Mutating a minibinder against a HEAT repeat domain-containing protein

A methionine projects from a helix of the target, a HEAT repeat domain-containing protein, and both helices of a 66-residue minibinder gather around it. A long, aspartate-rich loop joins these binder helices. All structures and binding effects here are computed predictions, not experimental findings.

Target sequence: MTDPDPNVVRQLLAELRDFDKEKRRTAVMKLGMIGGEEAVQTLIMVVKNRNEDLIVRGRAALMLGKLGDTRAVGPLIEALDAPGYQTRLYAVQSLGKLGDQRAIGPLLRMFETSHDKFREAARESLRRLGYDPEREKATEATAEVESKSER

Starting binder: QRSPSALRKMLADAQAVLLQAFADYVARRASGDDDDDDDDDDDDDDDMVRFFYSMYAFLYDLAKSQ

Computed backbone of the complex, before any changes:
Amino acid sequence: MTDPDPNVVRQLLAELRDFDKEKRRTAVMKLGMIGGEEAVQTLIMVVKNRNEDLIVRGRAALMLGKLGDTRAVGPLIEALDAPGYQTRLYAVQSLGKLGDQRAIGPLLRMFETSHDKFREAARESLRRLGYDPEREKATEATAEVESKSER
Amino acid sequence: QRSPSALRKMLADAQAVLLQAFADYVARRASGDDDDDDDDDDDDDDDMVRFFYSMYAFLYDLAKSQ
């Protein structure tokens, strides 16, 4: 597979800096679809950008899971606490797709503190990481470990 | 630049991502139709139509460049 056309990448990077958030919202997806080293680096910066439009950040989180580069794991873990419904949901899903064990603790906390769609998304991503929170009773064991200083 | 089979795969992957984005949009609307928490994620309810149109145009241009 060859690298993406550098002219297309340059154009998408310019669109991702456009004042019009609708242009940024589509450019972030397009960049993730063509992929490549610059796409990974740029989408990591986008998902971390607290001043960016919430839809743009969420779509960056989605595309990082599709791209499969584990450099996104740290940024996506931080995105679990970010504002924006899509940003949090896509971060949960993408962490499961990336398969890095660093995500287990954060995803377990999401599972424990959420309901409905977020709880189910966290469960599925934990399953993809090889962790079943209900079968292992890991939350209860973790809580007992944390409280063992009282014994 | 890309072979026809590589282009088909990229277009199929793009379609899968678009379908996921649409399904997530629909699911969110179904769960929160009567709330007033729209200020967190979106200023404009019509952005999904514009989004899908722009993605279609992009994929068309990409296929044409092959």
């Amino acid at each position: 597979m060859t690298d993406p056309d550098p002219n297309v990448v340059r154009q998408l990077l310019a669109e991702l800096r456009d004042f019009d958030k609708e242009k940024r919202r589509t450019a972030v997806m397009k960049l993730g679809m063509i992929g490549g080293e610059e796409a990974v680096q740029t989408l990591i910066m986008v998902v971390k950008n607290r001043n960016e439009d919430l839809i743009v950040r969420g779509r960056a989180a989605l595309m990082l899971g599709k791209l499969g580069d584990t450099r996104a794991v740290g940024p996506l873990i931080e995105a679990l606490d970010a504002p924006g419904y899509q940003t949090r949901l896509y971060a949960v899903q993408s962490l499961g797709k990336l398969g890095d064990q660093r995500a287990i603790g954060p995803l377990l906390r999401m599972f424990e503190t959420s309901h409905d769609k977020f709880r189910e998304a966290a469960r599925e991503s934990l399953r993809r990481l090889g962790y079943d929170p209900e079968r292992e009773k890991a939350t209860e064991a973790t809580a007992e470990v944390e409280s063992k200083s009282e014994r | 630049q890309r072979s026809p089979s590589a282009l088909r795969k990229m277009l199929a992957d793009a379609q899968a991502v678009l379908l996921q984005a649409f399904a997530d949009y629909v699911a969110r609307r179904a769960s929160g139709d009567d709330d007033d928490d729209d200020d967190d994620d979106d200023d404009d309810d019509d952005d999904m139509v514009r989004f899908f149109y722009s993605m279609y145009a992009f994929l068309y241009d990409l296929a044409k460049s092959q």

The methionine is target Met33, met by binder Ala14, Val17 and Leu18 from the first helix and Met55 from the second. Each variant is made from, and compared with, the best binder so far, called the parent.

Per the model, binding after Asp44Ala moves downward. This loop aspartate has no lasting target partner, yet the variant cannot be placed reliably on the target. The contacts do not explain the loss.

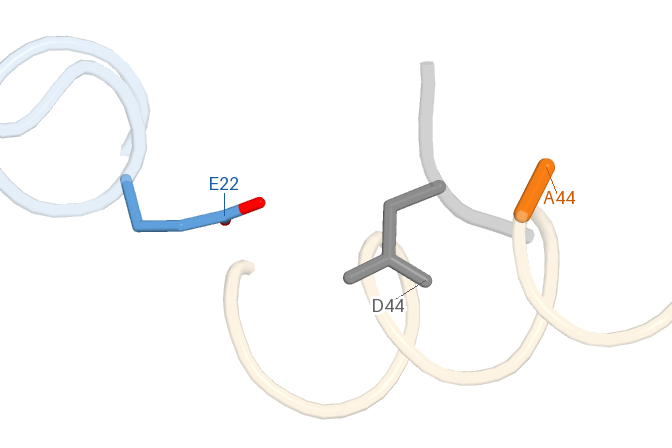
Asp44Ala overlaid on the parent's pose near target Glu22, with the old side chain gray, the new one orange and target residues blue. Throughout, dashed lines are the polar contacts of just the one model drawn; the discussion ignores those that don't recur across predictions.

Where Phe51Tyr and Phe58Gln are made, predicted affinity slips. In the parent's second helix, Phe51 rests against target Thr26, Met29 and Arg59, and Phe58 against target Lys30 and Ile34. The variant has no dependable pose. Added polarity may spoil this packing, though neither mutation can be singled out.

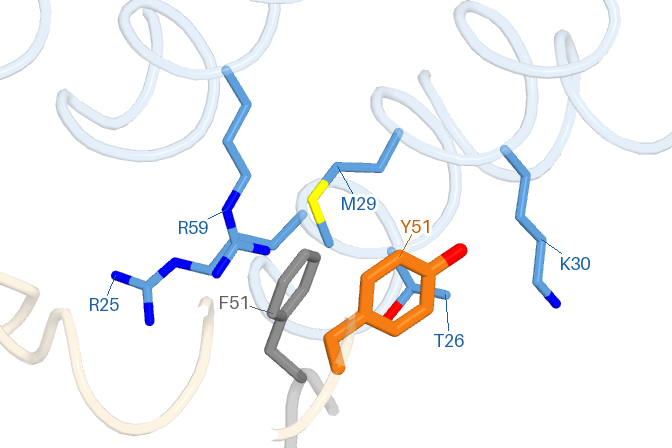
Phe51Tyr among target Thr26, Met29 and Arg59.

The next change is Asp44Arg with Phe51Lys, and the modelled hold on the target is looser. The binder's placement becomes uncertain. Lysine would replace an aromatic ring with a positive charge near target Arg59, a plausible penalty, but the charge reversal in the loop may also contribute.

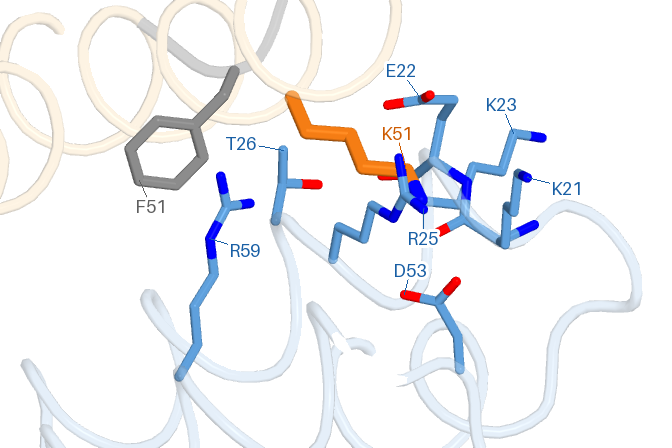
Phe51Lys overlaid on the parent's pose near target Arg25, Thr26 and Arg59.

Taken together, Arg2Lys and Asp24Glu appear binding-neutral in the model. Binder position 2 gives up only glancing contact with target Pro4 and Ile34. In the first helix, Glu24 lacks the aspartate's hydrogen bond to target Tyr90 but lies against that ring and neighboring Leu89. New contacts elsewhere, including a salt bridge from binder Asp36 to target Arg88, may compensate.

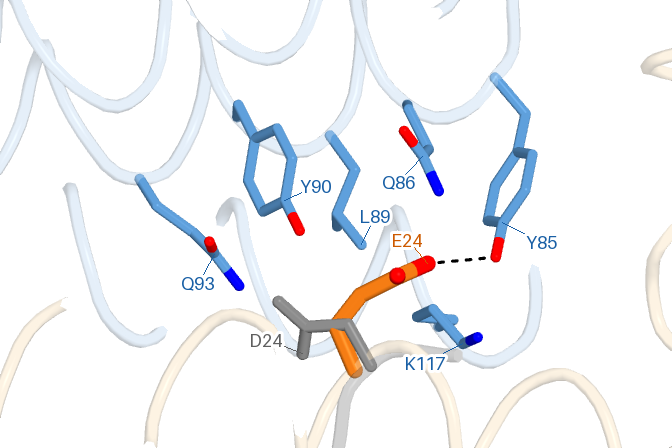
Asp24Glu beside target Leu89 and Tyr90.

Computed binding after Met10Leu moves neither up nor down. Either side chain only grazes target Met33 from the first helix, which suggests a peripheral position.

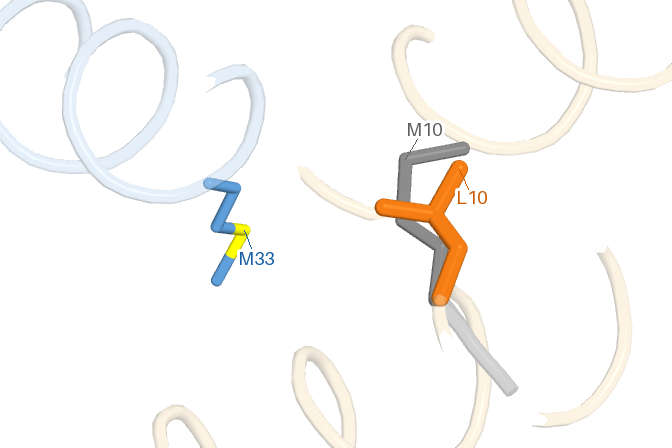
Met10Leu beside target Met33.

Where Arg28Gly and Ser54Glu are made, predicted affinity is preserved. The first helix loses Arg28's contact with target Tyr85, while position 54 in the second trades a hydrogen bond to target Lys30 for one to target Thr26. The effects may be small or may cancel. The starting design remains the parent.

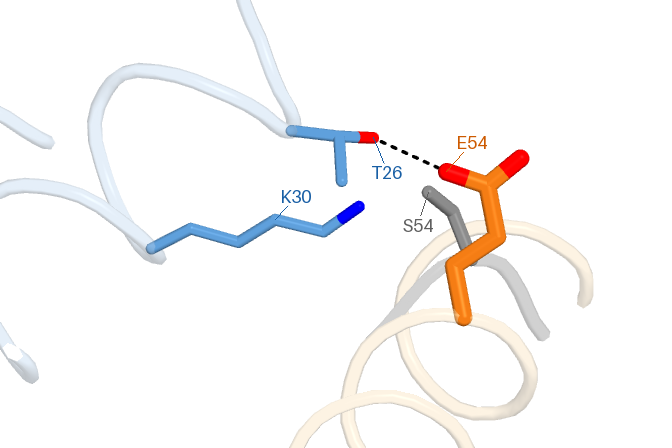
Ser54Glu with target Thr26 and Lys30.

With Asp33Glu and Asp43Pro, both in the loop, the modelled hold is tighter. Binder position 33 has no steady partner before or after. Position 43 exchanges a salt bridge to target Lys21 for nonpolar contact with target Ile55, while binder Asp41 takes over that bridge and adds a backbone hydrogen bond to target Arg25. Proline restricts the backbone and may organize the loop, although its effect is not isolated. Both mutations are carried forward.

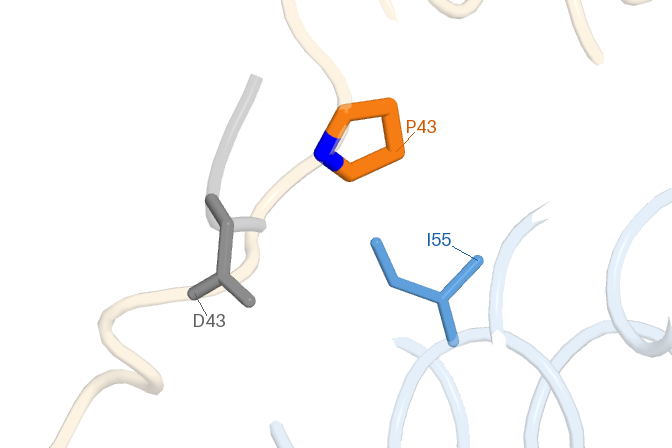
Asp43Pro beside target Ile55, with the old binder overlaid on the new pose.

Taken on its own, Asp24Pro appears to disfavor binding in the model. Proline still touches target Leu89 and Tyr90, but other contacts shift: binder Ala14, Val17 and Pro43 lose target Met33, Leu62 and Ile55, respectively. Lacking a backbone amide hydrogen, proline probably distorts the first helix in a way that glutamate does not.

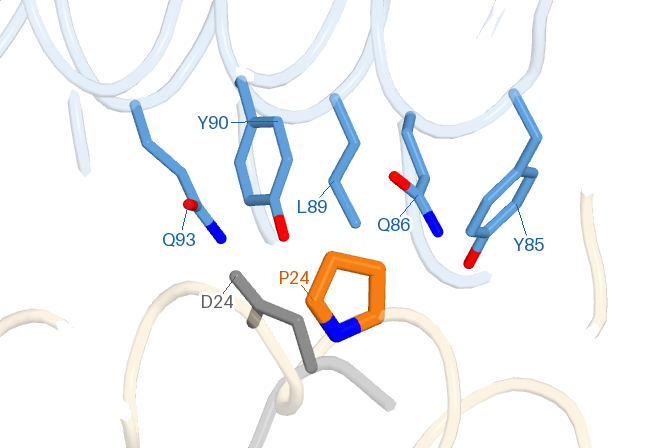
Asp24Pro beside target Leu89 and Tyr90.

Per the model, binding after Asp47Glu moves sharply upward. In the parent, this second-helix aspartate sits near the like charge of target Glu22. Glutamate keeps that neighbor but now packs against it and forms a salt bridge with target Arg25, a pairing present in the starting design and absent from the parent. The extra methylene probably supplies the necessary reach. This variant becomes the parent.

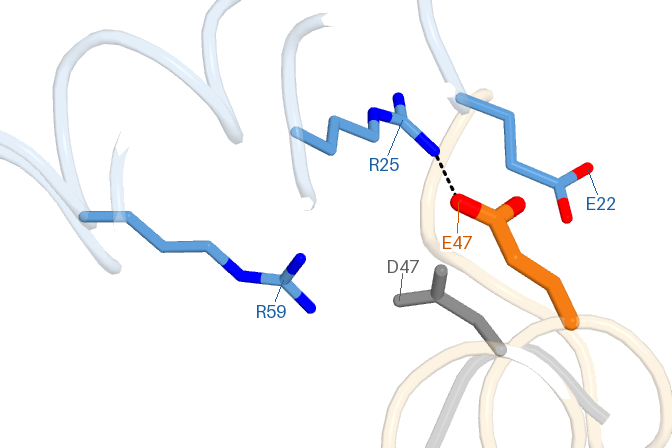
Asp47Glu with target Glu22, Arg25 and Arg59.

Where Asp37Met is made, expected affinity is preserved. The loop aspartate lies against target Gly84 and Tyr85, whereas methionine finds no lasting partner, so that contact seems to contribute little.

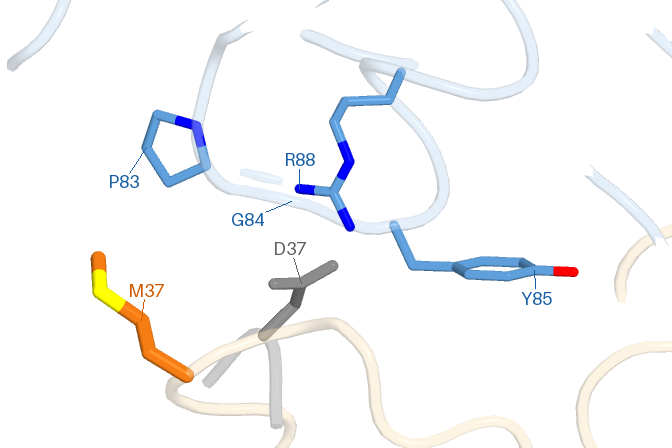
Asp37Met near target Gly84, Tyr85 and Arg88.

The change Phe58Val leaves the predicted hold far looser. Phenylalanine spans target Lys30 and Ile34, and with valine no reliable complex emerges. Valine is also hydrophobic, but is probably too short to cover this patch, and its branched shape suits a helix less well. The earlier loss involving Phe58Gln is consistent with a need for the ring.

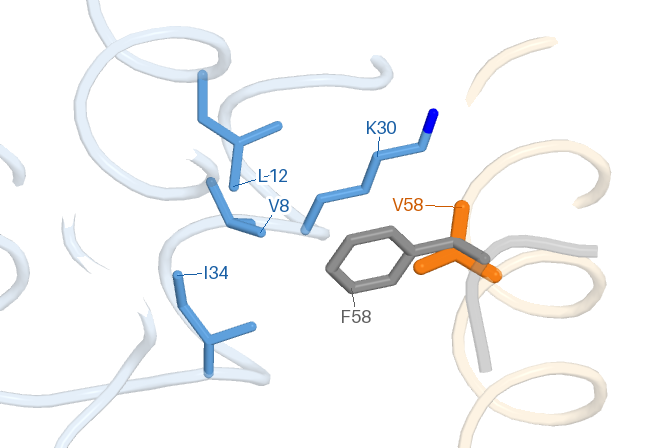
Phe58Val overlaid on the parent's pose near target Val8, Leu12, Lys30 and Ile34.

By itself, Asp13Tyr is predicted to disfavor binding strongly. This first-helix aspartate only brushes target Lys66, yet the variant's position on the target becomes uncertain. Lost charge attraction or added bulk could matter, but so slight a contact does not explain so large an effect.

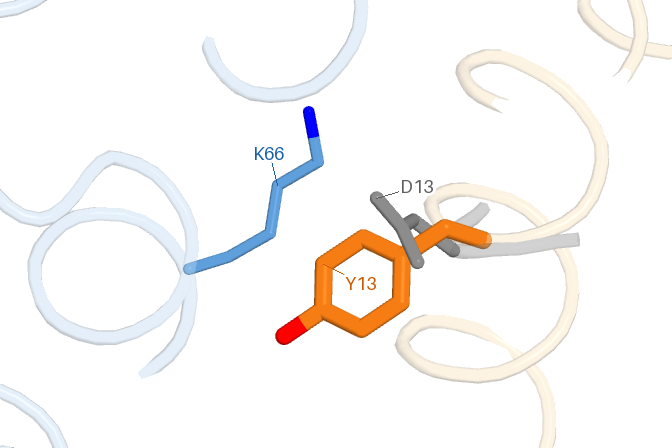
Asp13Tyr overlaid on the parent's pose near target Lys66.

Modelled binding after Asp37Asn stays about level with the parent's. Like methionine, asparagine lets go of target Gly84 and Tyr85, again suggesting that this loop contact is dispensable. Neither replacement is kept.

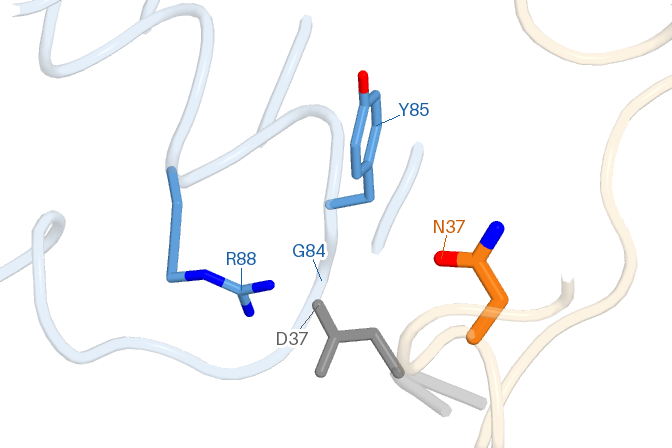
Asp37Asn near target Gly84, Tyr85 and Arg88.

Where Ala21Leu is made, predicted affinity climbs. From the first helix, alanine scarcely reaches target Tyr90, whereas leucine settles against target Met29, Leu62 and Tyr90. The larger side chain probably fills a gap and shields nonpolar surface from water. The mutation joins the parent.

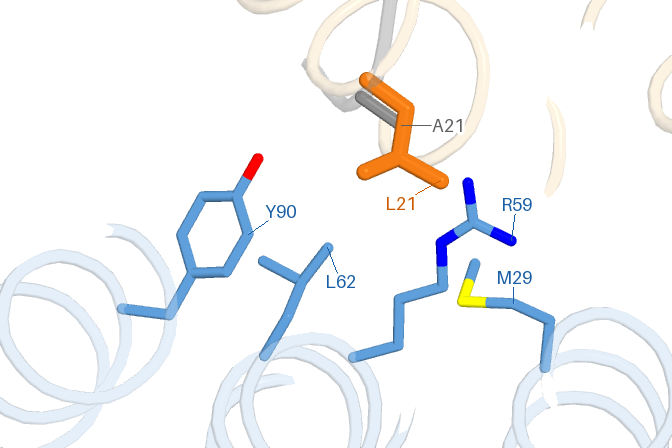
Ala21Leu among target Met29, Leu62 and Tyr90.

With Gln1Gly and Phe51Glu, the computed hold is looser. The binder's first residue loses a faint contact with target Thr2. Glu51 keeps touching target Thr26 and forms a salt bridge with target Arg59, but no longer covers target Met29, and binder Leu18 parts from target Met33.

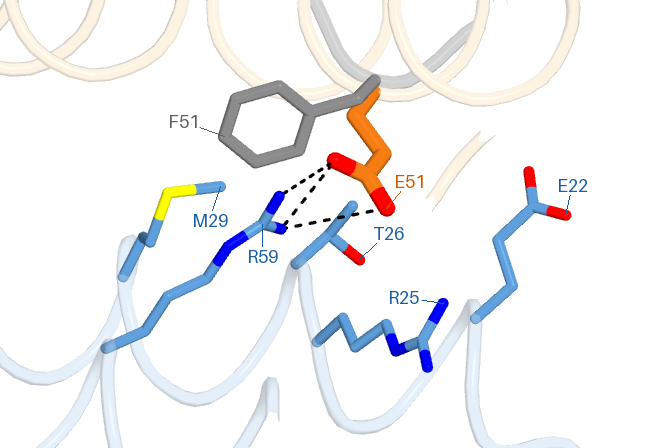
Phe51Glu in the double mutant, with target Thr26, Met29 and Arg59.

Taken on its own, Phe51Glu appears to disfavor binding in the model. The same salt bridge forms and the same methionine contacts disappear, so this mutation suffices to explain the preceding loss. An ion pair, which must pay to shed water, apparently cannot replace the ring's nonpolar packing.

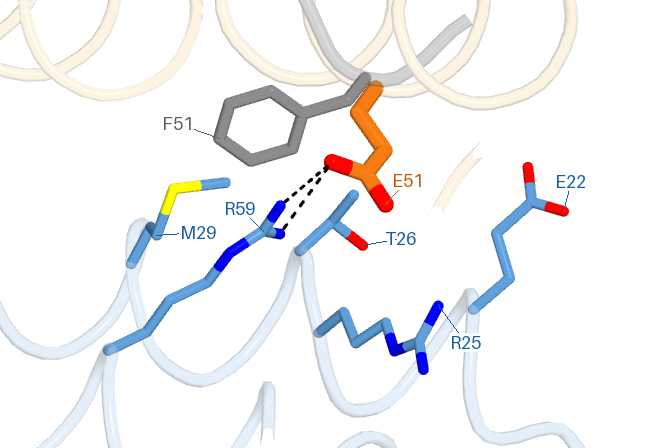
Phe51Glu alone, with target Thr26, Met29 and Arg59.

Per the model, binding after Gln1Gly alone moves neither up nor down. Glycine, like glutamine, merely skims target Thr2, suggesting that this terminal side chain matters little. The parent is retained.

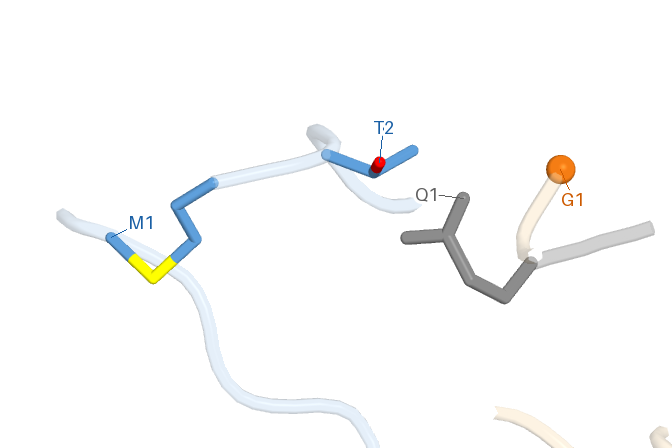
Gln1Gly near target Met1 and Thr2.

The best design overall carries Ala21Leu, Asp33Glu, Asp43Pro and Asp47Glu, and is predicted to bind far better than the starting binder, in a confidently modelled complex.

Final binder: QRSPSALRKMLADAQAVLLQLFADYVARRASGEDDDDDDDDDPDDDEMVRFFYSMYAFLYDLAKSQ

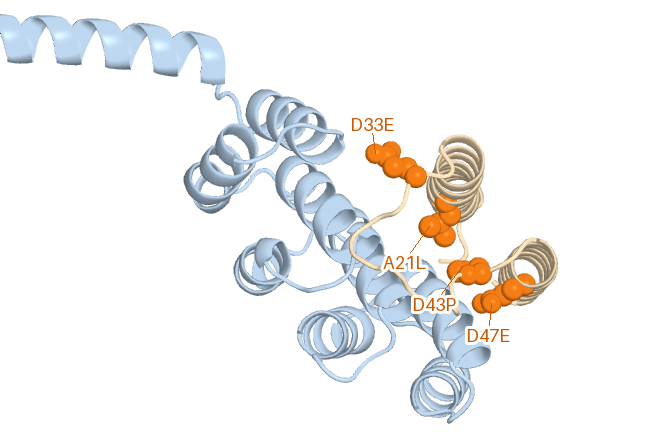
The final complex, with the target pale blue, the binder pale orange and side chains that differ from the start as orange spheres.

Against this target, the predictions favor a nonpolar core supplied by both binder helices. Ala14, Val17, Leu18, Met55 and Leu59 surround target Met33, and a leucine at binder position 21 reaches target Met29, Leu62 and Tyr90. Phenylalanine is the preferred residue among those tried at binder positions 51 and 58, covering target Met29 and Ile34, respectively.

Around that core, the predictions favor acidic side chains that reach basic partners, as binder Glu47 does with target Arg25 and binder Asp41 with target Lys21. They also favor the loop carrying Glu33 and Pro43, with the proline against target Ile55. Binder positions 1, 10 and 37 tolerate the replacements tried. The changes to avoid are a charge at 51, a small side chain at 58, proline at helical position 24 and, for less clear reasons, tyrosine at 13 or alanine at 44.